# An antibody Fv against a HigA family antitoxin

The starting design is an antibody Fv modelled against a HigA family addiction module antitoxin from Alphaproteobacteria. Its heavy chain meets a hydrophobic patch, and its light chain lies along the adjoining helices. All structures and effects on binding described here are inferred by computation, and none has been observed experimentally.

Target sequence, possibly a single domain: MNLPKTEIARRLGISRQTLYDLIEERQPVTPAMALRLGRLFGNAPEFWANLQRDLDLRTLEVRMASELAAIESIAA

Starting design: VH: EVQLVESGPSLVKPSQTLSLTCSVTGDSAPIQYLNWIRKFPGNKLEFMGYINQLGNTDYKPSLKSRISITRDTSKNQYFLQLNSVTAEDTATYYCARSDIPTLRFLGAFAYWGQGTSVTVSS VL: DIQMTQTTSSLSASLGDGITISCRASQDIYKFLNWYQQKPDGTVKLLIYYASRLFSGVPSRFSGSGSGTDYSLTISNLEQEDIATYFCQQGDGEPPTFGGGTKLEIK

In silico complex, binder last:
């Protein structure tokens, strides 16, 4: 929370620009980065990985709306 | 819903230790920081320090020699001790909780108590 | 320390109006700029985080914008409950620091 962004980047082993790219969602949180974030913040790496998964699904649902609508459901 | 309530004495004599309690109710979060912030006469706000969910603390450097933040996890209570107070420590003291659901919340104070007024005077 | 400046200490406006409150940082804070509302009874609430993100439960008539050193809070369609003092705060540097506040009065 109260660490300067330069110190957060240093502890994660990345550049300050890379950190801002992660925050702006211009760069994805990989499993490797999720492990690093979990170590830094003291929480489960899955927390970070799941945030990225949820973002990817919401983004693709919008981009793929027509493609998904064309798939005939077996459940129906 | 997260609620925070500060409590403690409203008057403290110079050179004594100011001791305040923050009682927290409501939802927990996987990453959370309990912060102490004070507002001086004249509306100037000052961050003092925090304790996180693992018990790690960090303090504003100018206060580091006199401040201690601790917690009792069984009661969900947090404590501020400020040693050797002077009239310059007269302020309204707030506890505030920072939850980090995404990296965009870094440095934000999501939930605040209403504050408790402390006067340091002989 | 990063200095946060709110040059307007008080504002007066009518119900239904819109207002904008400015906040300037002494250096780039990379959008880690937060806005708080303190009502006359002392209650403090987070309104906006990361310059423009609306906090949960905050009405959409509140909005934030800015980057670099210059940020603003806009309140549209003013209501009586908006009588409060508004503080900006940077969360980029250590320690976090606050602006001096802007008091909003409604006539």
């Amino acid at each position: 929370m109260n660490l300067p962004k330069t110190e957060i980047a240093r502890r994660l082993g990345i550049s300050r620009q890379t950190l801002y790219d992660l925050i702006e969602e211009r760069q994805p949180v990989t499993p490797a980065m999720a492990l690093r974030l979990g170590r830094l913040f003291g929480n489960a790496p899955e927390f970070w990985a799941n945030l990225q998964r949820d973002l990817d699904l919401r983004t693709l649902e919008v981009r793929m709306a027509s493609e998904l609508a064309a798939i005939e459901s077996i459940a129906a | 819903e997260v609620q925070l309530v500060e409590s403690g004495p409203s008057l403290v004599k110079p050179s004594q230790t100011l001791s305040l309690t923050c009682s927290v109710t409501g939802d927990s979060a996987p990453i959370q920081y309990l912060n102490w912030i004070r507002k001086f006469p004249g509306n100037k706000l000052e961050f003092m320090g925090y304790i996180n969910q693992l018990g790690n603390t960090d303090y504003k450097p100018s206060l580091k020699s006199r401040i201690s933040i601790t917690r009792d996890t069984s009661k969900n209570q947090y404590f501020l001790q400020l040693n050797s107070v002077t009239a310059e420590d007269t302020a309204t003291y707030y506890c505030a909780r920072s939850d980090i659901p995404t990296l965009r919340f870094l440095g934000a104070f999501a939930y605040w108590g209403q504050g408790t007024s402390v006067t340091v005077s002989s | 320390d990063i200095q946060m400046t709110q040059t307007t200490s008080s504002l007066s406006a009518s119900l239904g109006d819109g207002i904008t409150i400015s906040c300037r940082a002494s250096q780039d804070i990379y959008k880690f700029l937060n806005w708080y509302q303190q009502k006359p009874d002392g209650t403090v609430k987070l309104l906006i985080y990361y310059a423009s993100r609306l906090f949960s439960g905050v009405p959409s008539r509140f909005s934030g914008s800015g980057s670099g050193t210059d940020y603003s809070l806009t309140i549209s369609n003013l209501e009586q409950e908006d009588i409060a003092t508004y503080f900006c705060q940077q969360g980029d540097g250590e320690p976090p620091t606050f602006g001096g506040g802007t008091k909003l009065e409604i006539k």

Residues are numbered sequentially along each chain, without an antibody numbering scheme. Heavy P30, I31, L103 and L106 together cover target I23, F41, F47 and W48. At the rim, heavy R104 and light K31 form salt bridges with target E25 and E24, respectively. Light Y30, F32 and D92 gather around target Y20, while heavy Y33 rests on target M1.

## 1. Heavy Y50S, D58Q and P101L

In CDR-H2, heavy Y50 grazes target N2 and heavy D58 has no lasting contact. Heavy P101, in CDR-H3, brushes target F47 and L51. The mutant is predicted to improve binding and becomes the best design so far.

Heavy Q58 packs against target M1 and hydrogen bonds to the backbone of N2, and light Y30 gains a hydrogen bond to target R16. Heavy S50 makes no stable contact, and L101 remains peripheral. Glutamine's longer reach may help secure the target's N-terminus, though the three edits share the credit.

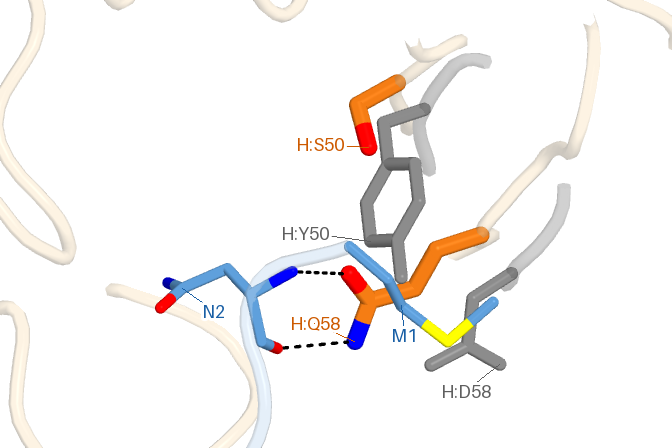
Heavy D58Q and Y50S near target M1 and N2, with old side chains in gray, new ones in orange and target residues in blue. These views use one predicted model apiece and draw its polar contacts as dashes; the text counts only contacts that most of the models share.

## 2. Heavy Q53M and R104K

Heavy Q53 hydrogen bonds to the backbone of target F41. Heavy R104 bonds to the backbone of target I23 and E24, packs against E24 and E25, and pairs with the charge of E25. Binding is predicted to improve, and both edits are carried forward.

Heavy K104 keeps the salt bridge and the bond to I23, while M53 has no persistent contact. Light F32 and D92 regain their starting contacts with target Y20. Lysine appears to supply what matters at this acidic rim, but the contacts do not clearly explain the gain.

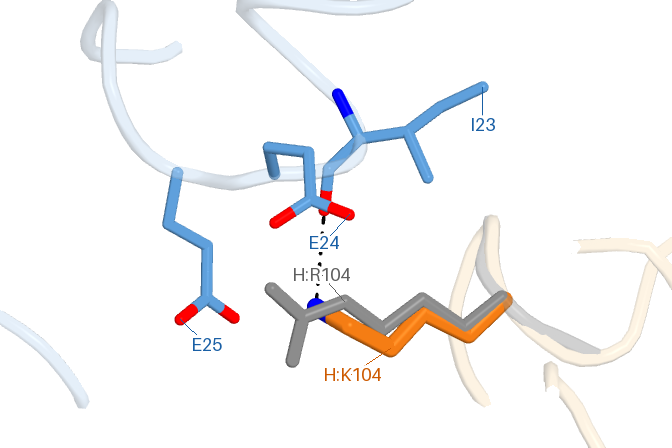
Heavy R104K beside target I23, E24 and E25.

## 3. Heavy Y33N and Q58D, light F32H

Heavy Y33 lies against target M1 and N2, heavy Q58 bonds to the N2 backbone, and light F32 packs on target K5, Y20 and I23. Together the edits are predicted to impair binding, so they are dropped.

Heavy N33 trades packing for a hydrogen bond to the M1 backbone, and D58 only skims N2. Light H32 keeps K5 and I23 but leaves Y20. Although heavy N35 gains a bond to target N2, heavy L103 slips off target F41. Shorter side chains at heavy 33 and 58 may hold the N-terminus less well.

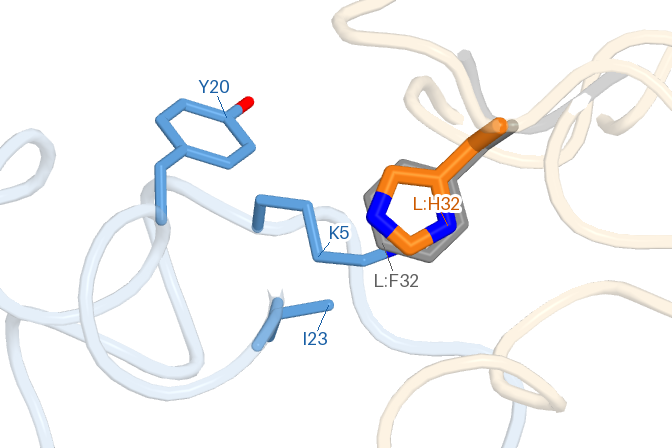
Light F32H with target K5, Y20 and I23.

## 4. Light Y30H, F32H and P95Y

Light Y30 packs on target Y20, light F32 touches target K5, Y20 and I23, and light P95 has no regular partner. This combination is predicted to improve binding and is now the best design so far.

Light H30 both packs against Y20 and hydrogen bonds to it, as an imidazole ring can, and light D92 adds packing there. Light H32 again keeps K5 and I23, while Y95 stays clear of the target. Heavy F47, a framework residue, now meets target N2. Closer recognition of Y20 is a plausible cause. F32H occurs in both this mutant and mutant 3, so it does not decide the outcome alone.

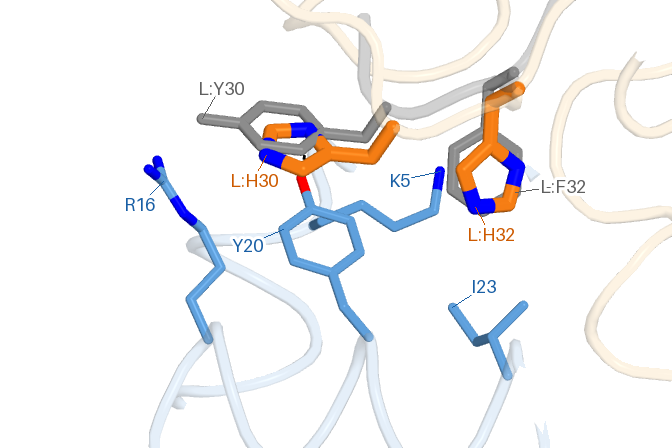
Light F32H and Y30H among target K5, R16, Y20 and I23.

## 5. Heavy Y33N and T102S, light G91S

Heavy Y33 packs on target M1 and bonds to its backbone. Heavy T102 grazes target L51, and the backbone of light G91 bonds to target K5. The edits are predicted to impair binding greatly and are not kept.

Both hydrogen bonds survive, and heavy S102 stays marginal. However, heavy N33 no longer packs on M1, heavy I31 leaves target F47, and heavy L106 leaves K5. Heavy I100 does reach target F41. As in mutant 3, a hydrogen bond seems a poor substitute for the tyrosine ring, although Y33N is not isolated.

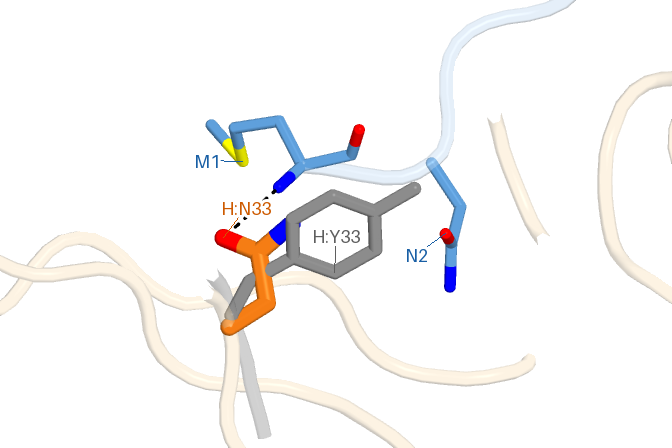
Heavy Y33N next to target M1 and N2.

## 6. Heavy I100V and L103F, light D92P

Heavy I100 brushes target F47 and W48, heavy L103 sits against target I23, F41 and W48, and light D92 packs on and bonds to target Y20. The mutant is predicted to impair binding severely and is set aside.

No reliable pose emerges, so new contacts cannot be assigned. Phenylalanine may be too bulky for the leucine's site, while proline removes a hydrogen-bonding side chain and constrains CDR-L3.

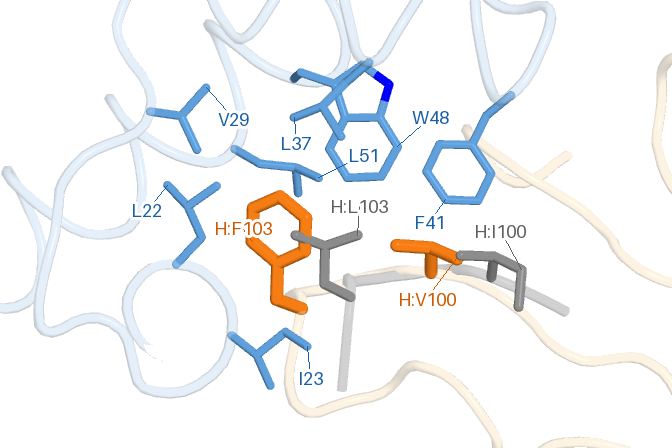
Heavy L103F and I100V with target residues including I23, F41, W48 and L51.

## 7. Heavy I31L, Y33M and S50G

Heavy I31 contacts target F41, N43, F47 and W48. Heavy Y33 holds target M1, and heavy S50 lies just within reach of target N2. These edits are predicted to impair binding sharply, leaving the best design so far unchanged.

Heavy L31 retains none of the isoleucine's contacts. Heavy M33 packs on M1 and N2 without the hydrogen bond, and G50 has no stable contact. Heavy I100 gains packing on F41 and W48, but heavy L103 loses F41. Since leucine and isoleucine are isomers, the lost contacts at 31 suggest that the position of the branch matters.

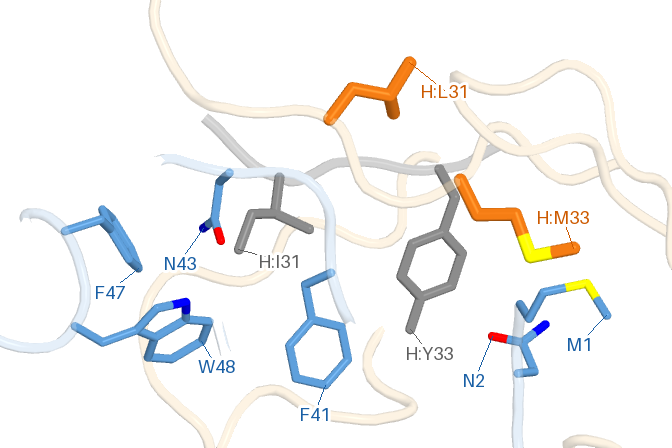
Heavy Y33M and I31L with target M1, N2, F41, N43, F47 and W48.

## 8. Heavy P30V, light K31Y and G93V

Heavy P30 rests on target F47, light K31 pairs with target E24, and light G93 skims target L3 and P4. The changes are predicted to impair binding greatly and are discarded.

The antibody's placement becomes uncertain. Tyrosine cannot form the salt bridge, and replacing proline and glycine may reshape two loops.

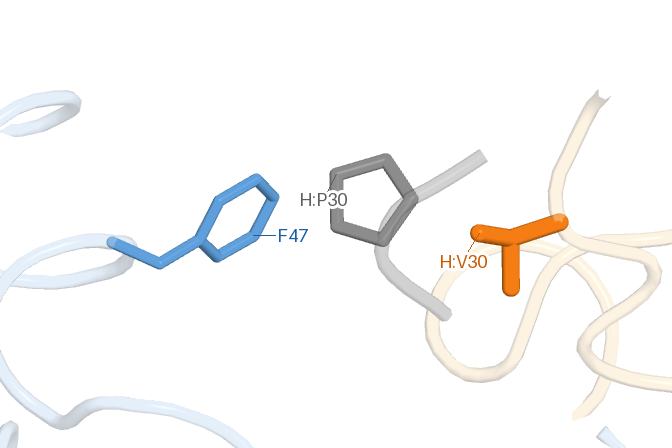
Heavy P30V beside target F47, with the mutant laid onto the earlier design's pose.

## 9. Heavy K104L, light H30I

Heavy K104 pairs with target E25 and bonds to the I23 backbone, while light H30 packs on and bonds to target Y20. Substituting both is predicted to impair binding severely, and neither edit is kept.

The model finds no dependable arrangement. Aliphatic side chains can make none of these polar interactions, which probably costs an anchor on each chain.

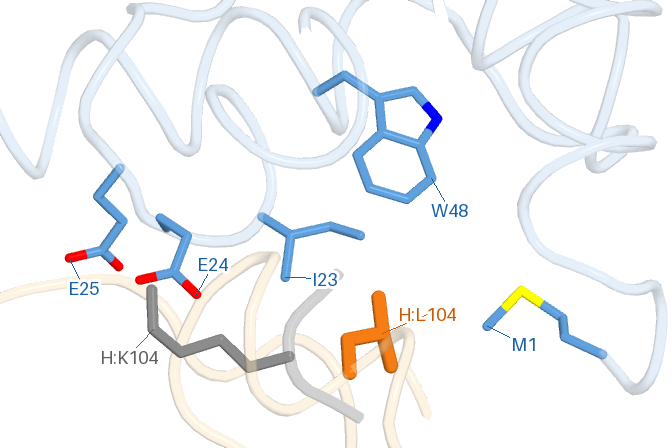
Heavy K104L with target residues including I23, E24 and E25.

## 10. Heavy L101G, L103F and L106I

Within CDR-H3, heavy L101 grazes target F47 and L51, L103 covers target I23, F41 and W48, and L106 touches target K5 and F41. This mutant is predicted to impair binding drastically and is rejected.

Its pose is unresolved. L103F recurs from mutant 6, consistent with a poor fit for the ring, though glycine could also loosen the loop and isoleucine alter its packing.

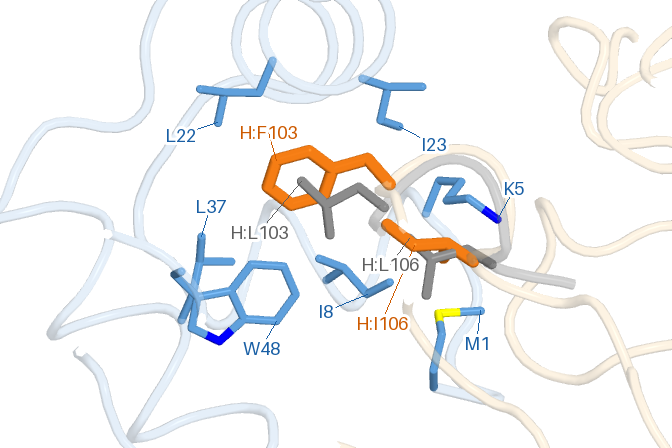
Heavy L103F and L106I with target residues including K5, I23 and W48.

## 11. Heavy K104Y and G107I, light H30Y

Heavy K104 engages target I23 and E25, heavy G107 has no lasting contact, and light H30 holds target Y20. The three edits are predicted to impair binding greatly and go no further.

No trustworthy complex results. Earlier designs accommodate tyrosine at light 30, so the likelier causes are the lost charge at heavy 104 or added bulk at heavy 107.

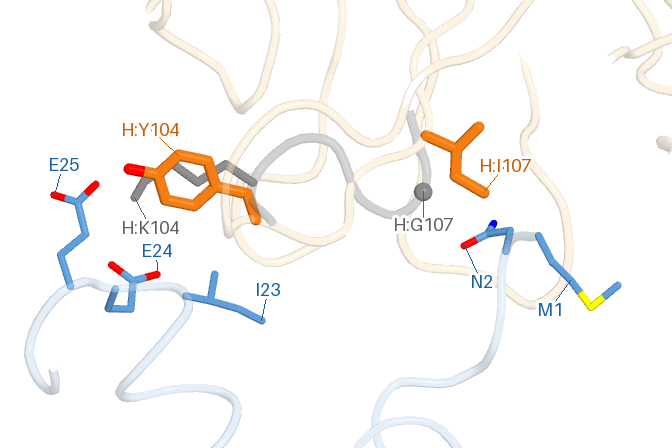
Heavy K104Y and G107I with target M1, N2, I23, E24 and E25.

## 12. Heavy I31F and T102I

Heavy I31 nestles among target F41, N43, F47 and W48, whereas heavy T102 only brushes target L51. The pair is predicted to impair binding severely and is dropped.

The docking is too uncertain to interpret. Read with mutant 7, the result suggests that heavy 31 needs a particular shape as well as hydrophobicity, although T102I may contribute.

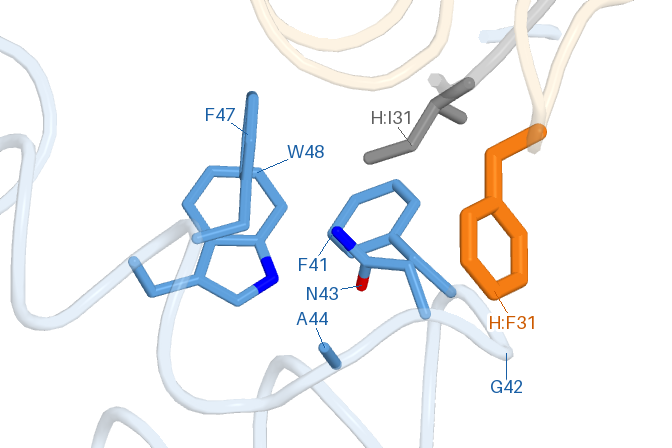
Heavy I31F among target F41, N43, F47 and W48, with the mutant placed on the earlier design's pose.

## 13. Heavy K104A and F109L

Heavy K104 reaches target E25 and the I23 backbone, while heavy F109 makes no regular target contact. The mutant is predicted to impair binding sharply, so the best design so far stands.

There is no convincing pose. Alanine lacks the lysine's charge and reach, and F109L may disturb the base of CDR-H3.

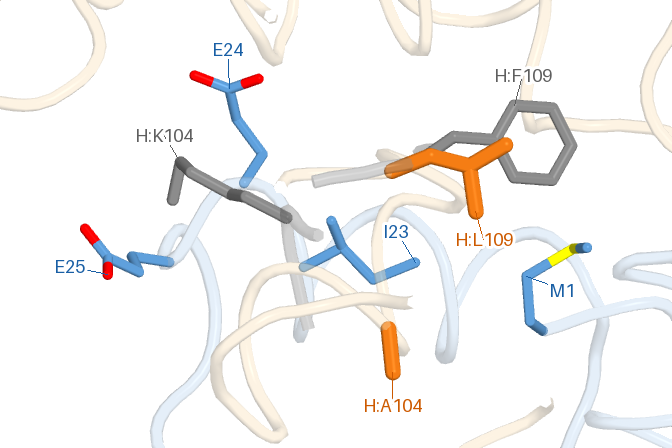
Heavy K104A and F109L, laid onto the earlier design's pose, with target M1, I23, E24 and E25.

## 14. Heavy L101S, L103V and L106V

Heavy L101 skirts target F47 and L51, while L103 and L106 share target F41 and between them also touch K5, I23 and W48. Shortening all three is predicted to impair binding greatly, and the leucines stay.

The complex is poorly defined. Valine may fall short of the hydrophobic patch, so both smaller and larger replacements at heavy 103 appear unsuitable in the combinations tried.

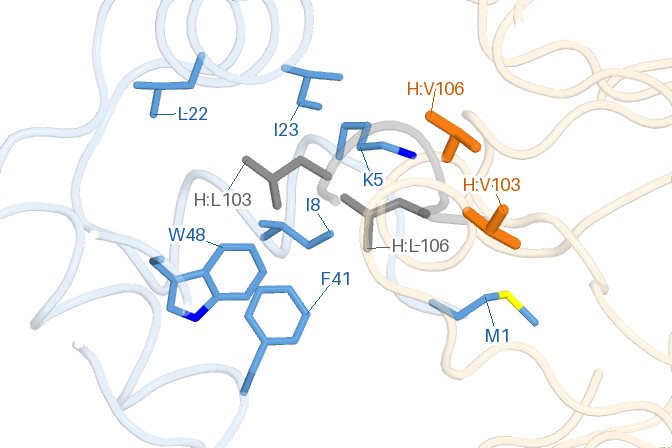
Heavy L103V and L106V, laid onto the earlier design's pose, with target residues including K5, I23, F41 and W48.

## 15. Heavy S50Y and L101K

Heavy S50 lightly touches target N2, and heavy L101 does the same at target F47 and L51. These edits are predicted to impair binding severely and are not adopted.

The restored heavy Y50 packs on target M1, while K101 remains marginal. Heavy I100 gains target F41 and W48, and heavy L103 gains L22, but heavy P30 loses F47 and I31 loses F41 and N43. The larger side chain at 50, or a charge beside the hydrophobic patch, may displace CDR-H1.

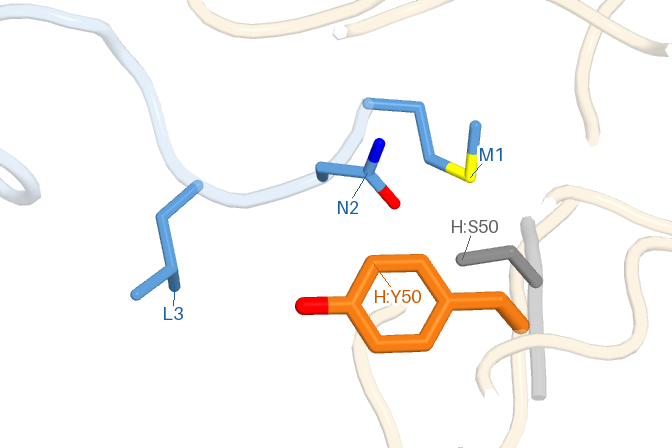
Heavy S50Y near target M1, N2 and L3.

## 16. Heavy Q58D and K104S, light H30Y

Heavy Q58 packs on target N2 and bonds to its backbone, heavy K104 engages target I23 and E25, and light H30 holds target Y20. The combination is predicted to impair binding drastically and is discarded.

No pose can be assigned with confidence. Two edits restore residues that the starting design accommodates, which casts suspicion on the loss of charge at heavy 104.

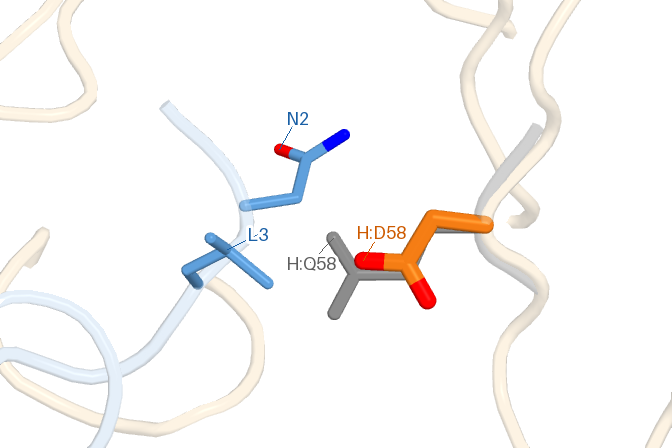
Heavy Q58D beside target N2 and L3, with the mutant laid onto the earlier design's pose.

## 17. Heavy Q58T and T102F, light K31L

Heavy Q58 holds target N2, heavy T102 grazes target L51, and light K31 pairs with target E24. The mutant is predicted to impair binding greatly and is set aside.

Its placement is unreliable. As in mutant 8, light 31 loses its charge, but threonine's shorter reach and phenylalanine's bulk could also matter.

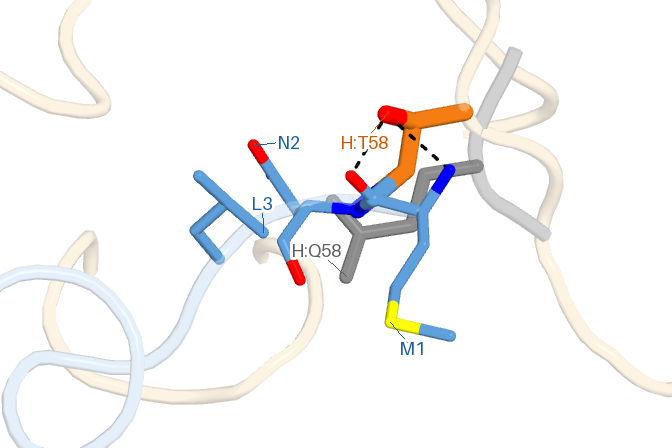
Heavy Q58T near target M1, N2 and L3.

## What this target wants from a binder

Mutant 4 is the best design overall. It carries heavy Y50S, Q53M, D58Q, P101L and R104K with light Y30H, F32H and P95Y. Its interface is modelled with confidence, and it is predicted to bind far better than the starting design.

Final design: VH: EVQLVESGPSLVKPSQTLSLTCSVTGDSAPIQYLNWIRKFPGNKLEFMGSINMLGNTQYKPSLKSRISITRDTSKNQYFLQLNSVTAEDTATYYCARSDILTLKFLGAFAYWGQGTSVTVSS VL: DIQMTQTTSSLSASLGDGITISCRASQDIHKHLNWYQQKPDGTVKLLIYYASRLFSGVPSRFSGSGSGTDYSLTISNLEQEDIATYFCQQGDGEYPTFGGGTKLEIK

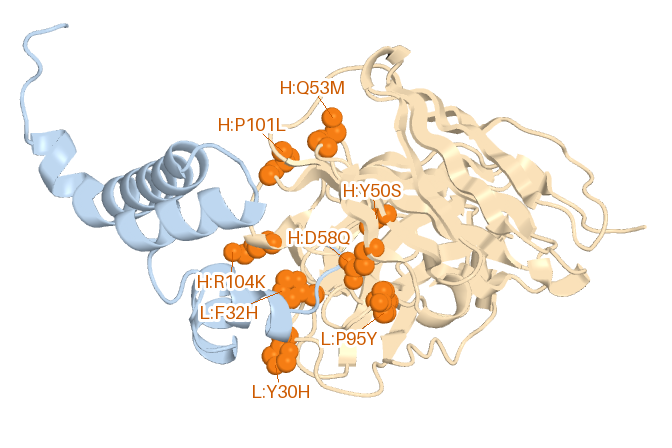
The final complex, with the target in pale blue, the binder in pale orange and side chains that differ from the start as orange spheres.

The predictions favor a closely fitted hydrophobic center, with proline at heavy 30, isoleucine at heavy 31 and leucines at heavy 103 and 106 covering target I23, F41, F47 and W48. At the rim they favor positive side chains at heavy 104 and light 31, facing target E25 and E24. Light Y50 adds packing on I23 and a hydrogen bond to E24.

Target Y20 is best served in these models by side chains that both pack and hydrogen bond, namely light H30 and D92, while light H32 and the G91 backbone hold target K5. At the target's N-terminus, the preferred set is heavy Y33 and Q58 with a small serine at heavy 50.

The predictions disfavor removing either rim charge, changing the size or branching of the central side chains, and replacing the ring at heavy 33. Because every mutant combines edits, these preferences are best supported where they recur, most clearly for the positive charge at heavy 104.